Designing a nanobody against a bacterial gamma-butyrobetaine hydroxylase-like N-terminal domain-containing protein

Target sequence: MDARYKPVSVDVSNSEQLFKVEWGDGHVTELSLFGLRKNCPCVTCRGGHSEMGKYEPELFRIKPTRTYEIVKAEPVGNHALKITWNDGHNAGMYRWQLIRDMDEAVQKLSEKKEE

Starting nanobody (the binder), numbered sequentially along the chain: QVQLQESGGGLVQAGGSLRLSCAASGGTIVALAMAWFRQAPGKAREFAAGINLFGGSADYEDSVKGRFTISRDNAKNTMYLQMNSLKPEDTAVYYCAASNTWSSKGPWRPENYKYWGKGTQVTVSS

Predicted structure:
């Protein structure tokens, strides 16, 4: 497994509303729980099979319209994390590559200047 | 306020066995790592056994390896410590601890754990 997609540390904080990962290459990801929930990769949340693999990195940067809490996080093999949310939703399997890709997409948005 | 609660401590003769249990109450935590620490009289609290995010990957202090087994029952959301072949030097207060942080490098220091039980006494007589 590519070191950039291998988690060596994971932190879930409902109080800070942050999901954090340190990767094998030393990079640190910090994502809002709101953005993570809104970007759930399951078919239902995406709106169908043709929408699988799509995500909206800008949702990590907006003011949350509500609070989501993680109730449970379970590894799925060595490649994904299954998250159960306090709204009962548990269909999302977040591949580590997806989490890293979303973080990198969010960082690219932050480099963009508005005029 | 989330609290952890230990049970199963007591007095046992050397060579005997005990099974400790730890459960959460008063709220929800995402326990990505859980551990047992122990504190003998006049000593610092020290790591005994830990279990992590990746399906019960377990780690043990050298003095208990092979005698203690940590496990987790996901259905009951309960952690256990099976202690076999107990020795007088195992006498201590045993604390369960939980963290919302997991690390593959397994830092076993008490300051890395946010949630603690009140402790349960284990006494091993000769």
């Amino acid at each position: 497994m590519d070191a950039r997609y291998k988690p060596v540390s994971v932190d879930v904080s409902n109080s800070e509303q942050l999901f954090k990962v340190e990767w094998g290459d030393g990079h640190v990801t910090e994502l809002s729980l709101f953005g993570l929930r809104k970007n759930c990769p399951c078919v239902t949340c995406r709106g169908g099979h043709s929408e699988m693999g799509k995500y909206e990195p800008e949702l990590f940067r907006i003011k949350p319209t509500r609070t989501y809490e993680i109730v449970k996080a379970e590894p799925v093999g060595n490649h994904a994390l299954k998250i159960t949310w306090n709204d009962g939703h548990n269909a999302g399997m977040y591949r580590w590559q997806l989490i890293r890709d979303m973080d990198e997409a969010v960082q690219k948005l932050s480099e963009k200047k508005e005029e | 306020q989330v609290q952890l609660q230990e049970s199963g401590g007591g007095l046992v003769q050397a060579g005997g066995s005990l099974r400790l249990s730890c459960a959460a109450s008063g709220g929800t935590i995402v326990a990505l790592a859980m551990a047992w620490f122990r504190q003998a009289p006049g000593k610092a609290r020290e790591f005994a056994a830990g279990i992590n995010l990746f399906g019960g990957s377990a780690d043990y202090e050298d003095s208990v390896k092979g005698r203690f087994t940590i496990s987790r029952d996901n259905a009951k959301n309960t952690m256990y410590l099976q202690m076999n072949s107990l020795k007088p030097e195992d006498t201590a207060v045993y604390y369960c601890a939980a963290s919302n942080t997991w690390s593959s490098k397994g830092p076993w220091r008490p300051e890395n754990y946010k949630y603690w039980g009140k402790g349960t006494q284990v006494t091993v007589s000769s």

Every structure and effect on binding described here is a computed estimate, not an experimental measurement.

1. In the starting binder, our first reference, Leu32 in CDR1 rests against the target's Val10 and Val12, while Gly55 in CDR2 only grazes the target's Pro75. If you tried L32P+G55Y, what outcome for binding would you anticipate? Prediction: A large decline. The variant has no reliable modelled position on the target. Proline may distort the loop and give up leucine's hydrophobic contact, but this pair cannot show which mutation is responsible. The reference stays.

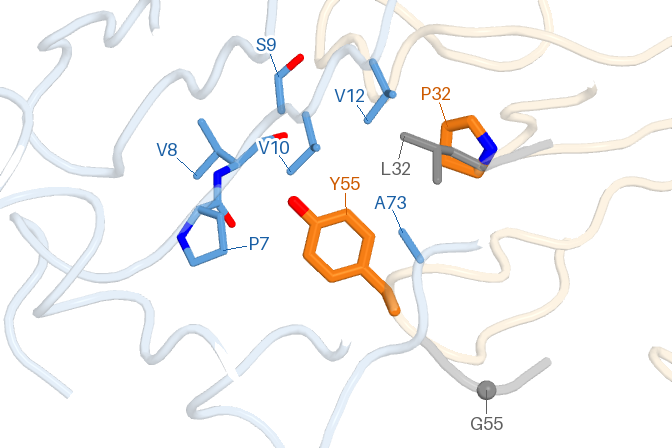
L32P+G55Y laid onto the earlier design's pose near target residues Pro7 to Val10, Val12 and Ala73, with old side chains gray, new ones orange and target residues blue. Here and below, any dashes link polar atoms that lie close in one sampled model; the discussion ignores those that don't recur across predictions.

2. Binder Ala58 has no steady target contact, while Asn100 in CDR3 lies against the target's Val12 and hydrogen-bonds to its backbone. Statement: A58T+N100T would impair recognition of the target. True? Prediction: True, recognition would be severely impaired. No convincing complex emerges, so the contacts cannot explain the loss or assign it to either threonine. The pair is dropped.

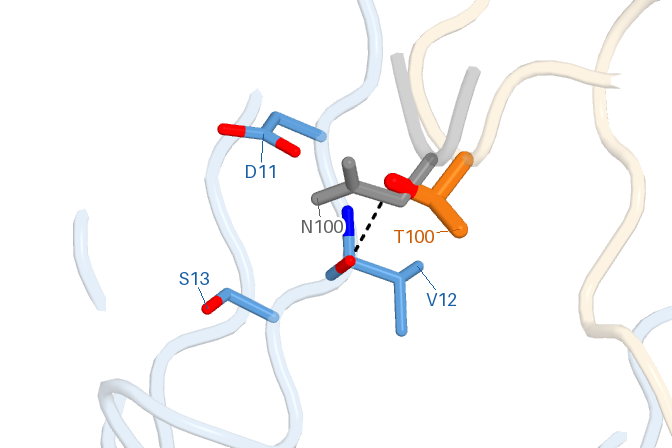
N100T beside the target's Asp11, Val12 and Ser13.

3. Binder Ile29 in CDR1 makes only glancing contact with the target's Val71. Say what I29E does to the interaction with the target. Prediction: It tightens the interaction. Glu29 settles against the target's Ser13 and Asn14, hydrogen-bonding to the backbone of Asn14 and Ser15 and to the Ser15 side chain. The backbone of binder Thr28 also gains a hydrogen bond to Asn14. A carboxylate is a good acceptor for backbone amides and hydroxyls, which probably suits it to this polar loop. This variant becomes the reference.

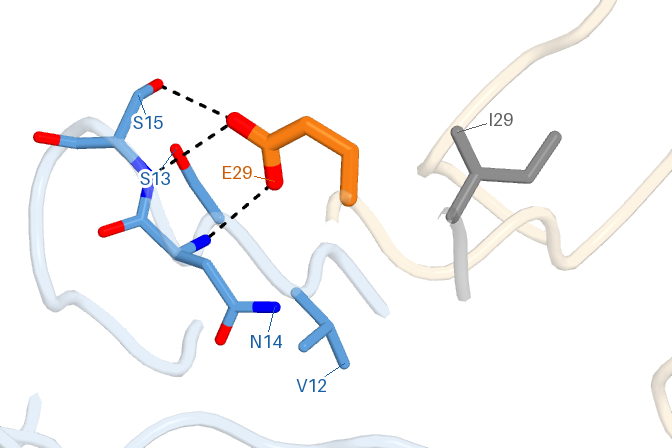
I29E with target residues Val12, Ser13, Asn14 and Ser15.

4. Binder Leu32 now leans on the target's Val10, and Lys114 in CDR3 just reaches the target's Asp11. Does L32G+K114R undermine what the reference already does well? Prediction: Yes, it badly undermines it. The binder can no longer be placed with confidence. Arginine preserves the positive charge, whereas glycine removes a hydrophobic side chain altogether, so L32G is the likelier cause, though it is not tested alone. Neither mutation is kept.

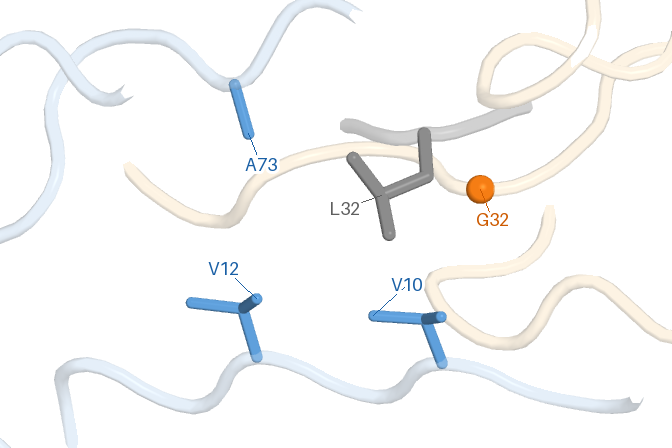
L32G near the target's Val10, Val12 and Ala73.

5. Binder Phe54 in CDR2 nestles among the target's Val10, Ala73, Pro75, Leu81 and Trp96, and binder Leu32 also touches Val10. Does L32V+F54G make the binder–target association less stable? Prediction: Yes, association becomes less stable. Val32 touches the target's Val12 instead, and Gly54 merely brushes Pro75, Gly77 and Asn78. Binder Leu53 picks up Val10, among other new contacts, while Asn100 loses a hydrogen bond to the target's Asp11. Taking the ring out of its hydrophobic pocket plausibly costs more than these rearrangements recover, although the shorter valine may contribute. The reference is unchanged.

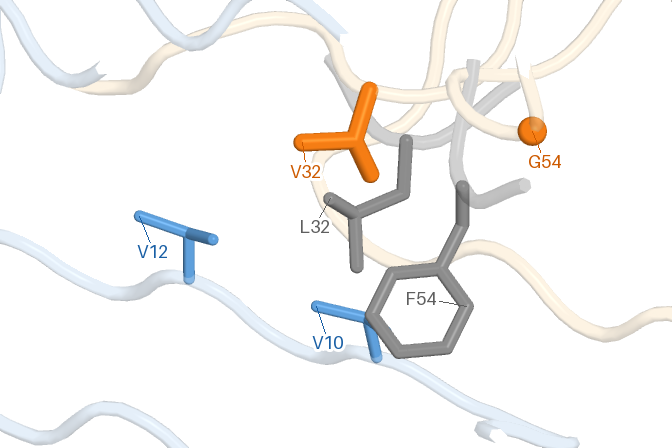
F54G+L32V near the target's Val10 and Val12, with the old binder laid onto the new pose.

6. Binder Gly55 is hardly in contact with the target's Pro75, and Trp108 in CDR3 has no consistent partner on the target. If you tried G55Y+W108R, what would you expect for binding? Prediction: An improvement. Tyr55 lies against Pro75, and binder Lys114 gains a salt bridge with the target's Asp11, while Arg108 stays clear of the target. Aromatic rings stack well on proline, making tyrosine the more visible explanation, but an indirect effect of W108R is possible. The result also points toward L32P as the problem in variant 1. Both mutations enter the reference.

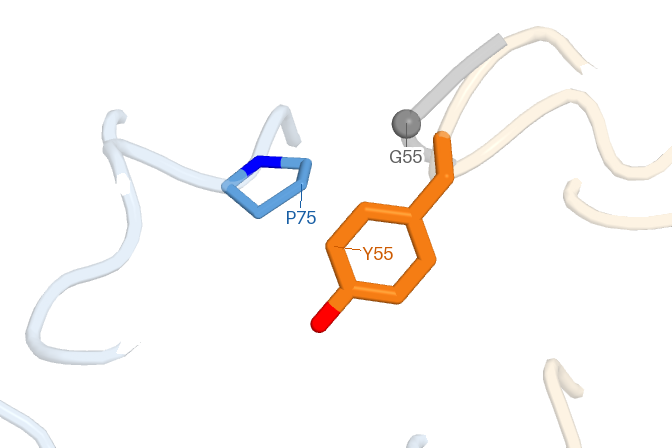
G55Y next to the target's Pro75.

7. Binder Tyr55 covers the target's Pro75, while Ser104 in CDR3 touches the target's Val8 and bonds to its backbone through both main chain and side chain. Statement: Y55R+S104Y would impair recognition. True? Prediction: True, and by a wide margin. Arg55 makes no lasting contact. Tyr104 keeps the main-chain bond and the packing but loses serine's side-chain bond, and binder Trp102 lets go of the target's Pro7. Losing the ring on Pro75 may matter, as may putting a rigid ring at 104. The reference stands.

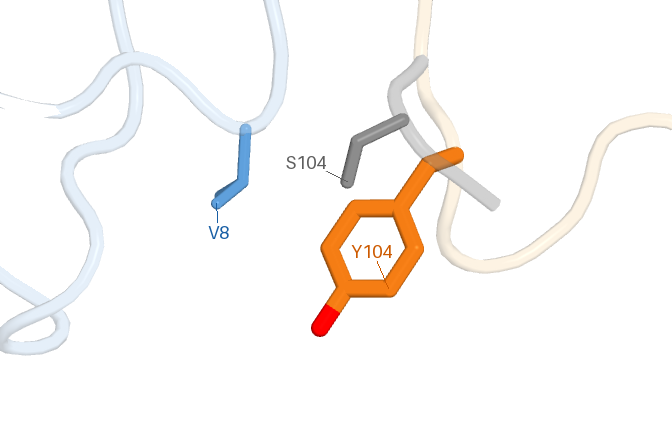
S104Y beside the target's Val8.

8. Binder Val30 sits against the target's Val12, Ile70 and Val71, and binder Thr101 touches and hydrogen-bonds to the target's Asp11. Say what V30I+T101H does to the interaction. Prediction: Nothing notable; the interaction holds. Ile30 keeps the same neighbours and adds the target's Lys72, while His101 retains a hydrogen bond to Asp11. Binder Thr28 and Leu32 gain some packing, but Trp102 loses its bond to the target's Ser9. Both replacements seem to do roughly the old jobs, and neither is adopted.

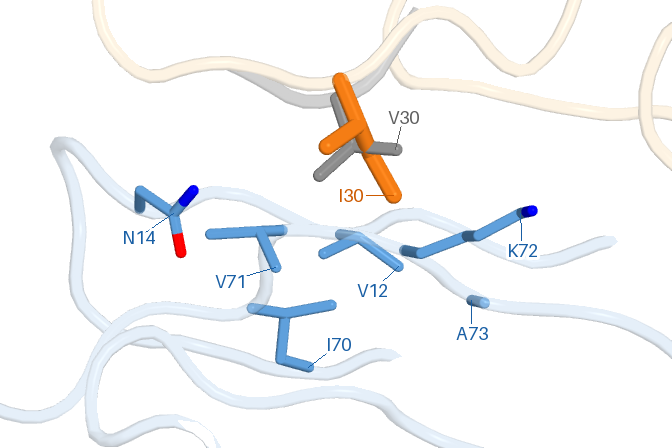
V30I among the target's Val12, Asn14 and Ile70 to Ala73.

9. Binder Asn100 hydrogen-bonds to the target's Asp11 and Val12. Binder Trp102 stretches along the target from Pro7 to Val10, its backbone bonding to Ser9 and Val10. Does N100M+W102V undermine the reference's hold on the target? Prediction: Yes, it undermines it heavily. No trustworthy binding arrangement is found. Methionine cannot reproduce asparagine's polar bonds, and valine covers far less surface than tryptophan, so either could unsettle CDR3's pairing with this target strand. Both are discarded.

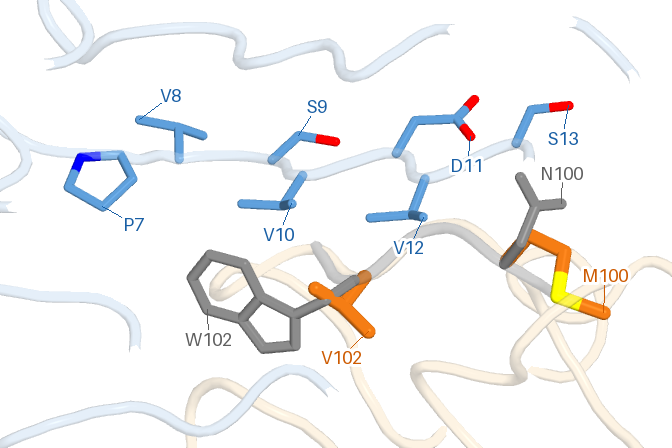
W102V+N100M along target residues Pro7 to Ser13.

10. The backbone of binder Thr28 hydrogen-bonds to the target's Asn14, and binder Tyr55 rests on the target's Pro75. Does T28D+Y55F make the association less stable? Prediction: Yes, association becomes much less stable. Phe55 still rests on Pro75, and Asp28 keeps the backbone bond, but its negative charge now lies against the target's Glu69. Repulsion is the likeliest explanation, although the missing tyrosine hydroxyl cannot be ruled out. Acid evidently meets different surroundings here than at neighbouring position 29. The reference is retained.

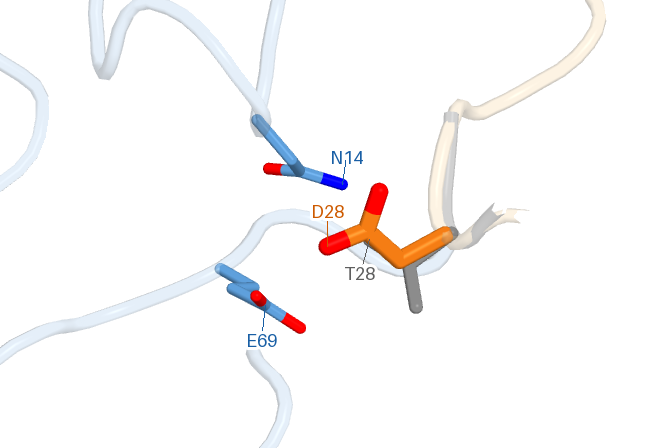
T28D with the target's Asn14 and Glu69.

11. Binder Asn100 bonds to the target's Asp11 and to the Val12 backbone, and binder Thr101 also bonds to Asp11. If you tried N100T+T101R, what outcome would you anticipate? Prediction: An improvement. Thr100 keeps a hydrogen bond to Asp11 and the main-chain pairing with Val12, though it gives up asparagine's other Val12 contacts. Arg101 lies over Asp11, hydrogen-bonds to the target's Ser9 and forms a salt bridge with its Glu22. Binder Thr28 also gains a bond to the target's Glu69. Arginine's reach and charge plausibly suit this acidic patch, though the pair does not isolate its role. N100T also appears in variant 2, so its effect may depend on the accompanying residues. This variant becomes the reference.

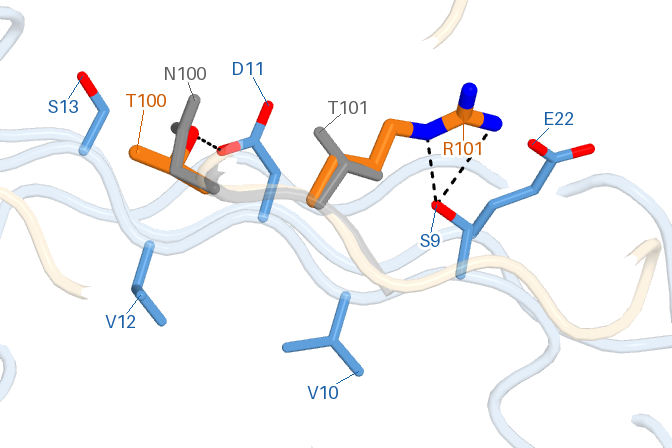
N100T+T101R with the target's Ser9 to Ser13 and Glu22.

12. Binder Phe54 is surrounded by the target's Val10, Ala73, Glu74, Pro75, Leu81 and Trp96. Statement: F54R would impair recognition. True? Prediction: True, recognition would be greatly impaired. Arg54 only skims the target's Pro7, Pro75 and Asn78. The damage spreads, with binder Tyr55 losing Pro75, Val30 losing Ile70 and Thr28 losing its bond to Glu69. This single mutation shows that position 54 matters, presumably because a charged group cannot replace a ring in a mostly nonpolar pocket. Phe54 stays.

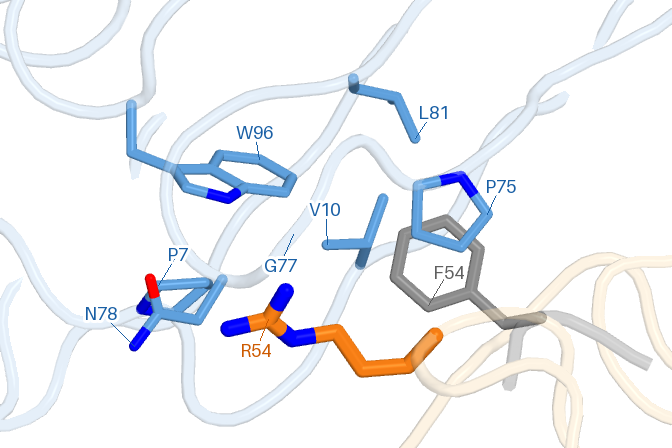
F54R with target residues including Val10, Pro75, Asn78, Leu81 and Trp96.

13. Binder Arg101 engages the target's Ser9, Asp11 and Glu22, whereas Lys105 in CDR3 has no regular target contact. Say what R101T+K105R does to the interaction. Prediction: It loosens the interaction. Thr101 bonds to Asp11 but no longer to Ser9 or Glu22, and binder Val30 and Leu32 both lose the target's Val12. Arg105 takes over the salt bridge with Glu22, yet this apparently does not replace everything arginine does from position 101. The reference remains.

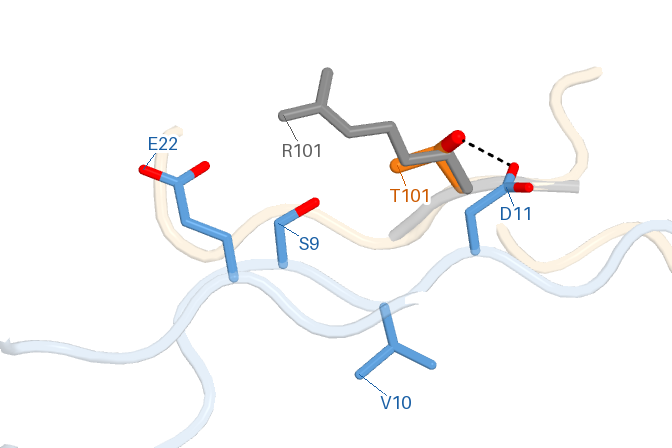
R101T near the target's Ser9, Val10, Asp11 and Glu22.

14. Neither Ala58 nor Lys105 of the binder touches the target consistently. Does A58T+K105R undermine what the reference does well? Prediction: No, it keeps pace. Thr58 stays off the target, and Arg105 forms a salt bridge with the target's Glu22. That bridge may add little because binder Arg101 already pairs with the same acid. The result suggests that R101T causes the decline in variant 13. It also leaves variant 2 unexplained, since both of its threonines are tolerated here. Neither mutation is carried forward.

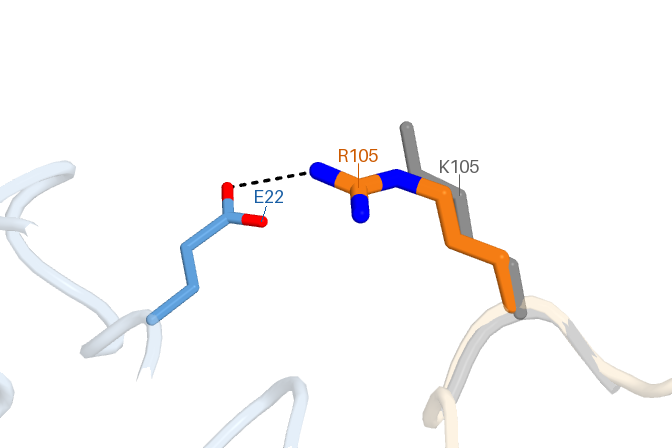
K105R beside the target's Glu22.

15. Binder Arg101 contacts the target's Ser9, Asp11 and Glu22, and binder Ser104 is hydrogen-bonded to the target's Val8. Does R101T+S104R make the association less stable? Prediction: Yes, association becomes less stable. Thr101 again engages only Asp11, and binder Val30 and Leu32 again lose the target's Val12. Arg104 keeps the main-chain bond to Val8 and adds one to the target's Pro7 backbone, but comes close to its positively charged Lys6. The repeated pattern implicates R101T, with repulsion a possible extra cost. The reference holds.

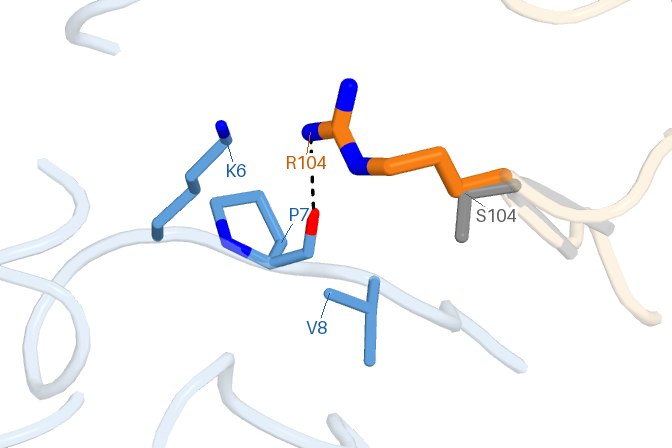
S104R with the target's Lys6, Pro7 and Val8.

16. Binder Ala31 in CDR1 makes no steady contact with the target. If you tried A31L, what would you expect for binding? Prediction: Essentially no change. Leu31 finds no partner either, and binder Phe54 loses its touch on the target's Ala73 at no evident cost. Added hydrophobic bulk probably achieves little where it cannot meet the target. Ala31 stays.

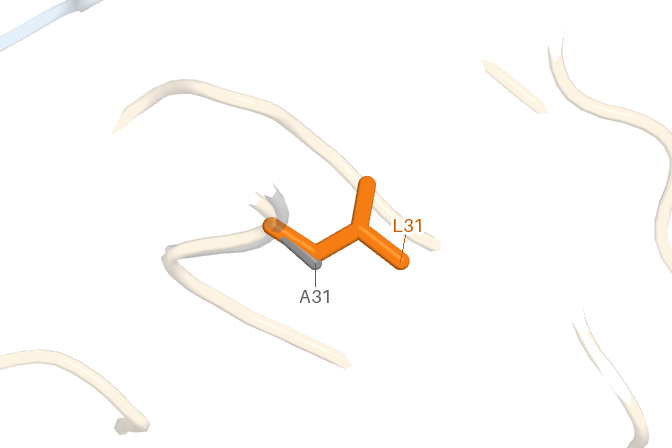
A31L, with no target residue close enough to be drawn.

17. Binder Ser104 lies against the target's Val8, with both its backbone and its hydroxyl bonding to that residue's backbone. Statement: S104R on its own would impair recognition. True? Prediction: Not true; recognition stays steady. Arg104 preserves the main-chain bond and the packing on Val8, so serine's hydroxyl seems dispensable. Because this variant differs from variant 15 only at position 101, it supports crediting Arg101 for the difference. The mutation is not adopted.

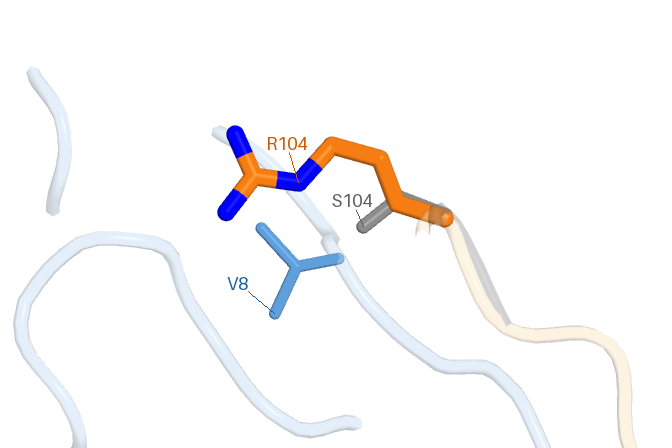
S104R next to the target's Val8.

18. Binder Leu32 touches both Val10 and Val12 of the target. Say what L32Y does to the interaction. Prediction: It loosens the interaction. Tyr32 keeps Val12 and reaches the target's Ala73, hydrogen-bonding to its backbone, but gives up Val10. Binder Glu29 gains contact with the target's Ser13, while Val30 loses Val12 and Ile70, and Phe54 loses Glu74. The larger ring probably disturbs a snug hydrophobic fit, which the new hydrogen bonds do not repay. Leu32 stays.

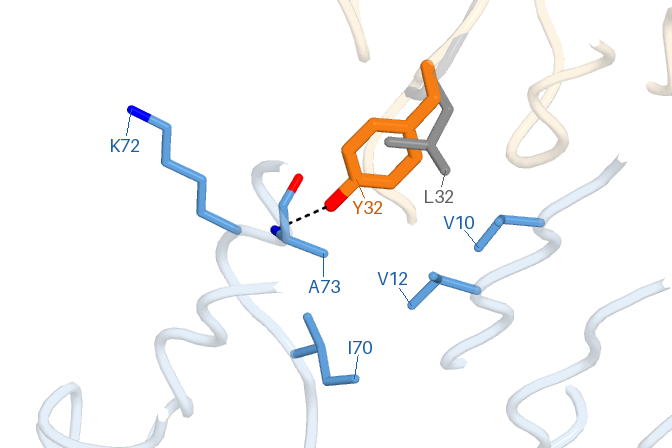
L32Y among the target's Val10, Val12, Ile70, Lys72 and Ala73.

The best design overall is variant 11, which carries I29E+G55Y+N100T+T101R+W108R. It has a confidently modelled interface and is predicted to bind far better than the starting nanobody.

Final sequence: QVQLQESGGGLVQAGGSLRLSCAASGGTEVALAMAWFRQAPGKAREFAAGINLFYGSADYEDSVKGRFTISRDNAKNTMYLQMNSLKPEDTAVYYCAASTRWSSKGPRRPENYKYWGKGTQVTVSS

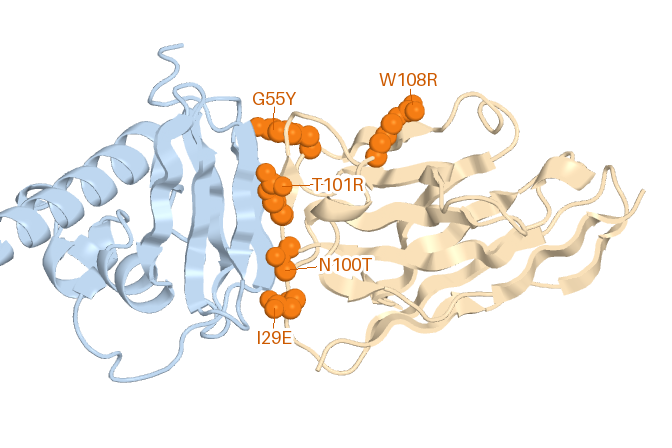
The whole final complex, with the target pale blue, the binder pale orange and the side chains that differ from the start as orange spheres.

What does this target want from a binder? The predictions favor a CDR3 that pairs with the target strand from Val8 to Val12 through the backbones of binder residues 100, 102 and 104. They favor a small polar residue at 100, tryptophan lying along the strand at 102, and arginine at 101 to reach the target's Ser9 and Glu22. Binder Lys114 adds a salt bridge with the target's Asp11, while position 104 accepts serine or arginine.

On the hydrophobic surface alongside, the predictions favor binder Phe54 in the pocket lined by the target's Val10, Pro75, Leu81 and Trp96, with binder Tyr55 over Pro75. In CDR1 they favor valine or isoleucine at 30, leucine at 32, and glutamate at 29 to bond with the target's Asn14 and Ser15.

The clearest things to avoid are arginine at binder position 54, tyrosine at 32 and giving up Arg101. Paired mutations also caution against shrinking residues 32, 54 or 102, putting proline at 32, removing the ring at 55, and placing an acid at 28 beside the target's Glu69. Extra bulk away from the interface, or another salt bridge to an acid that is already paired, brings no predicted gain.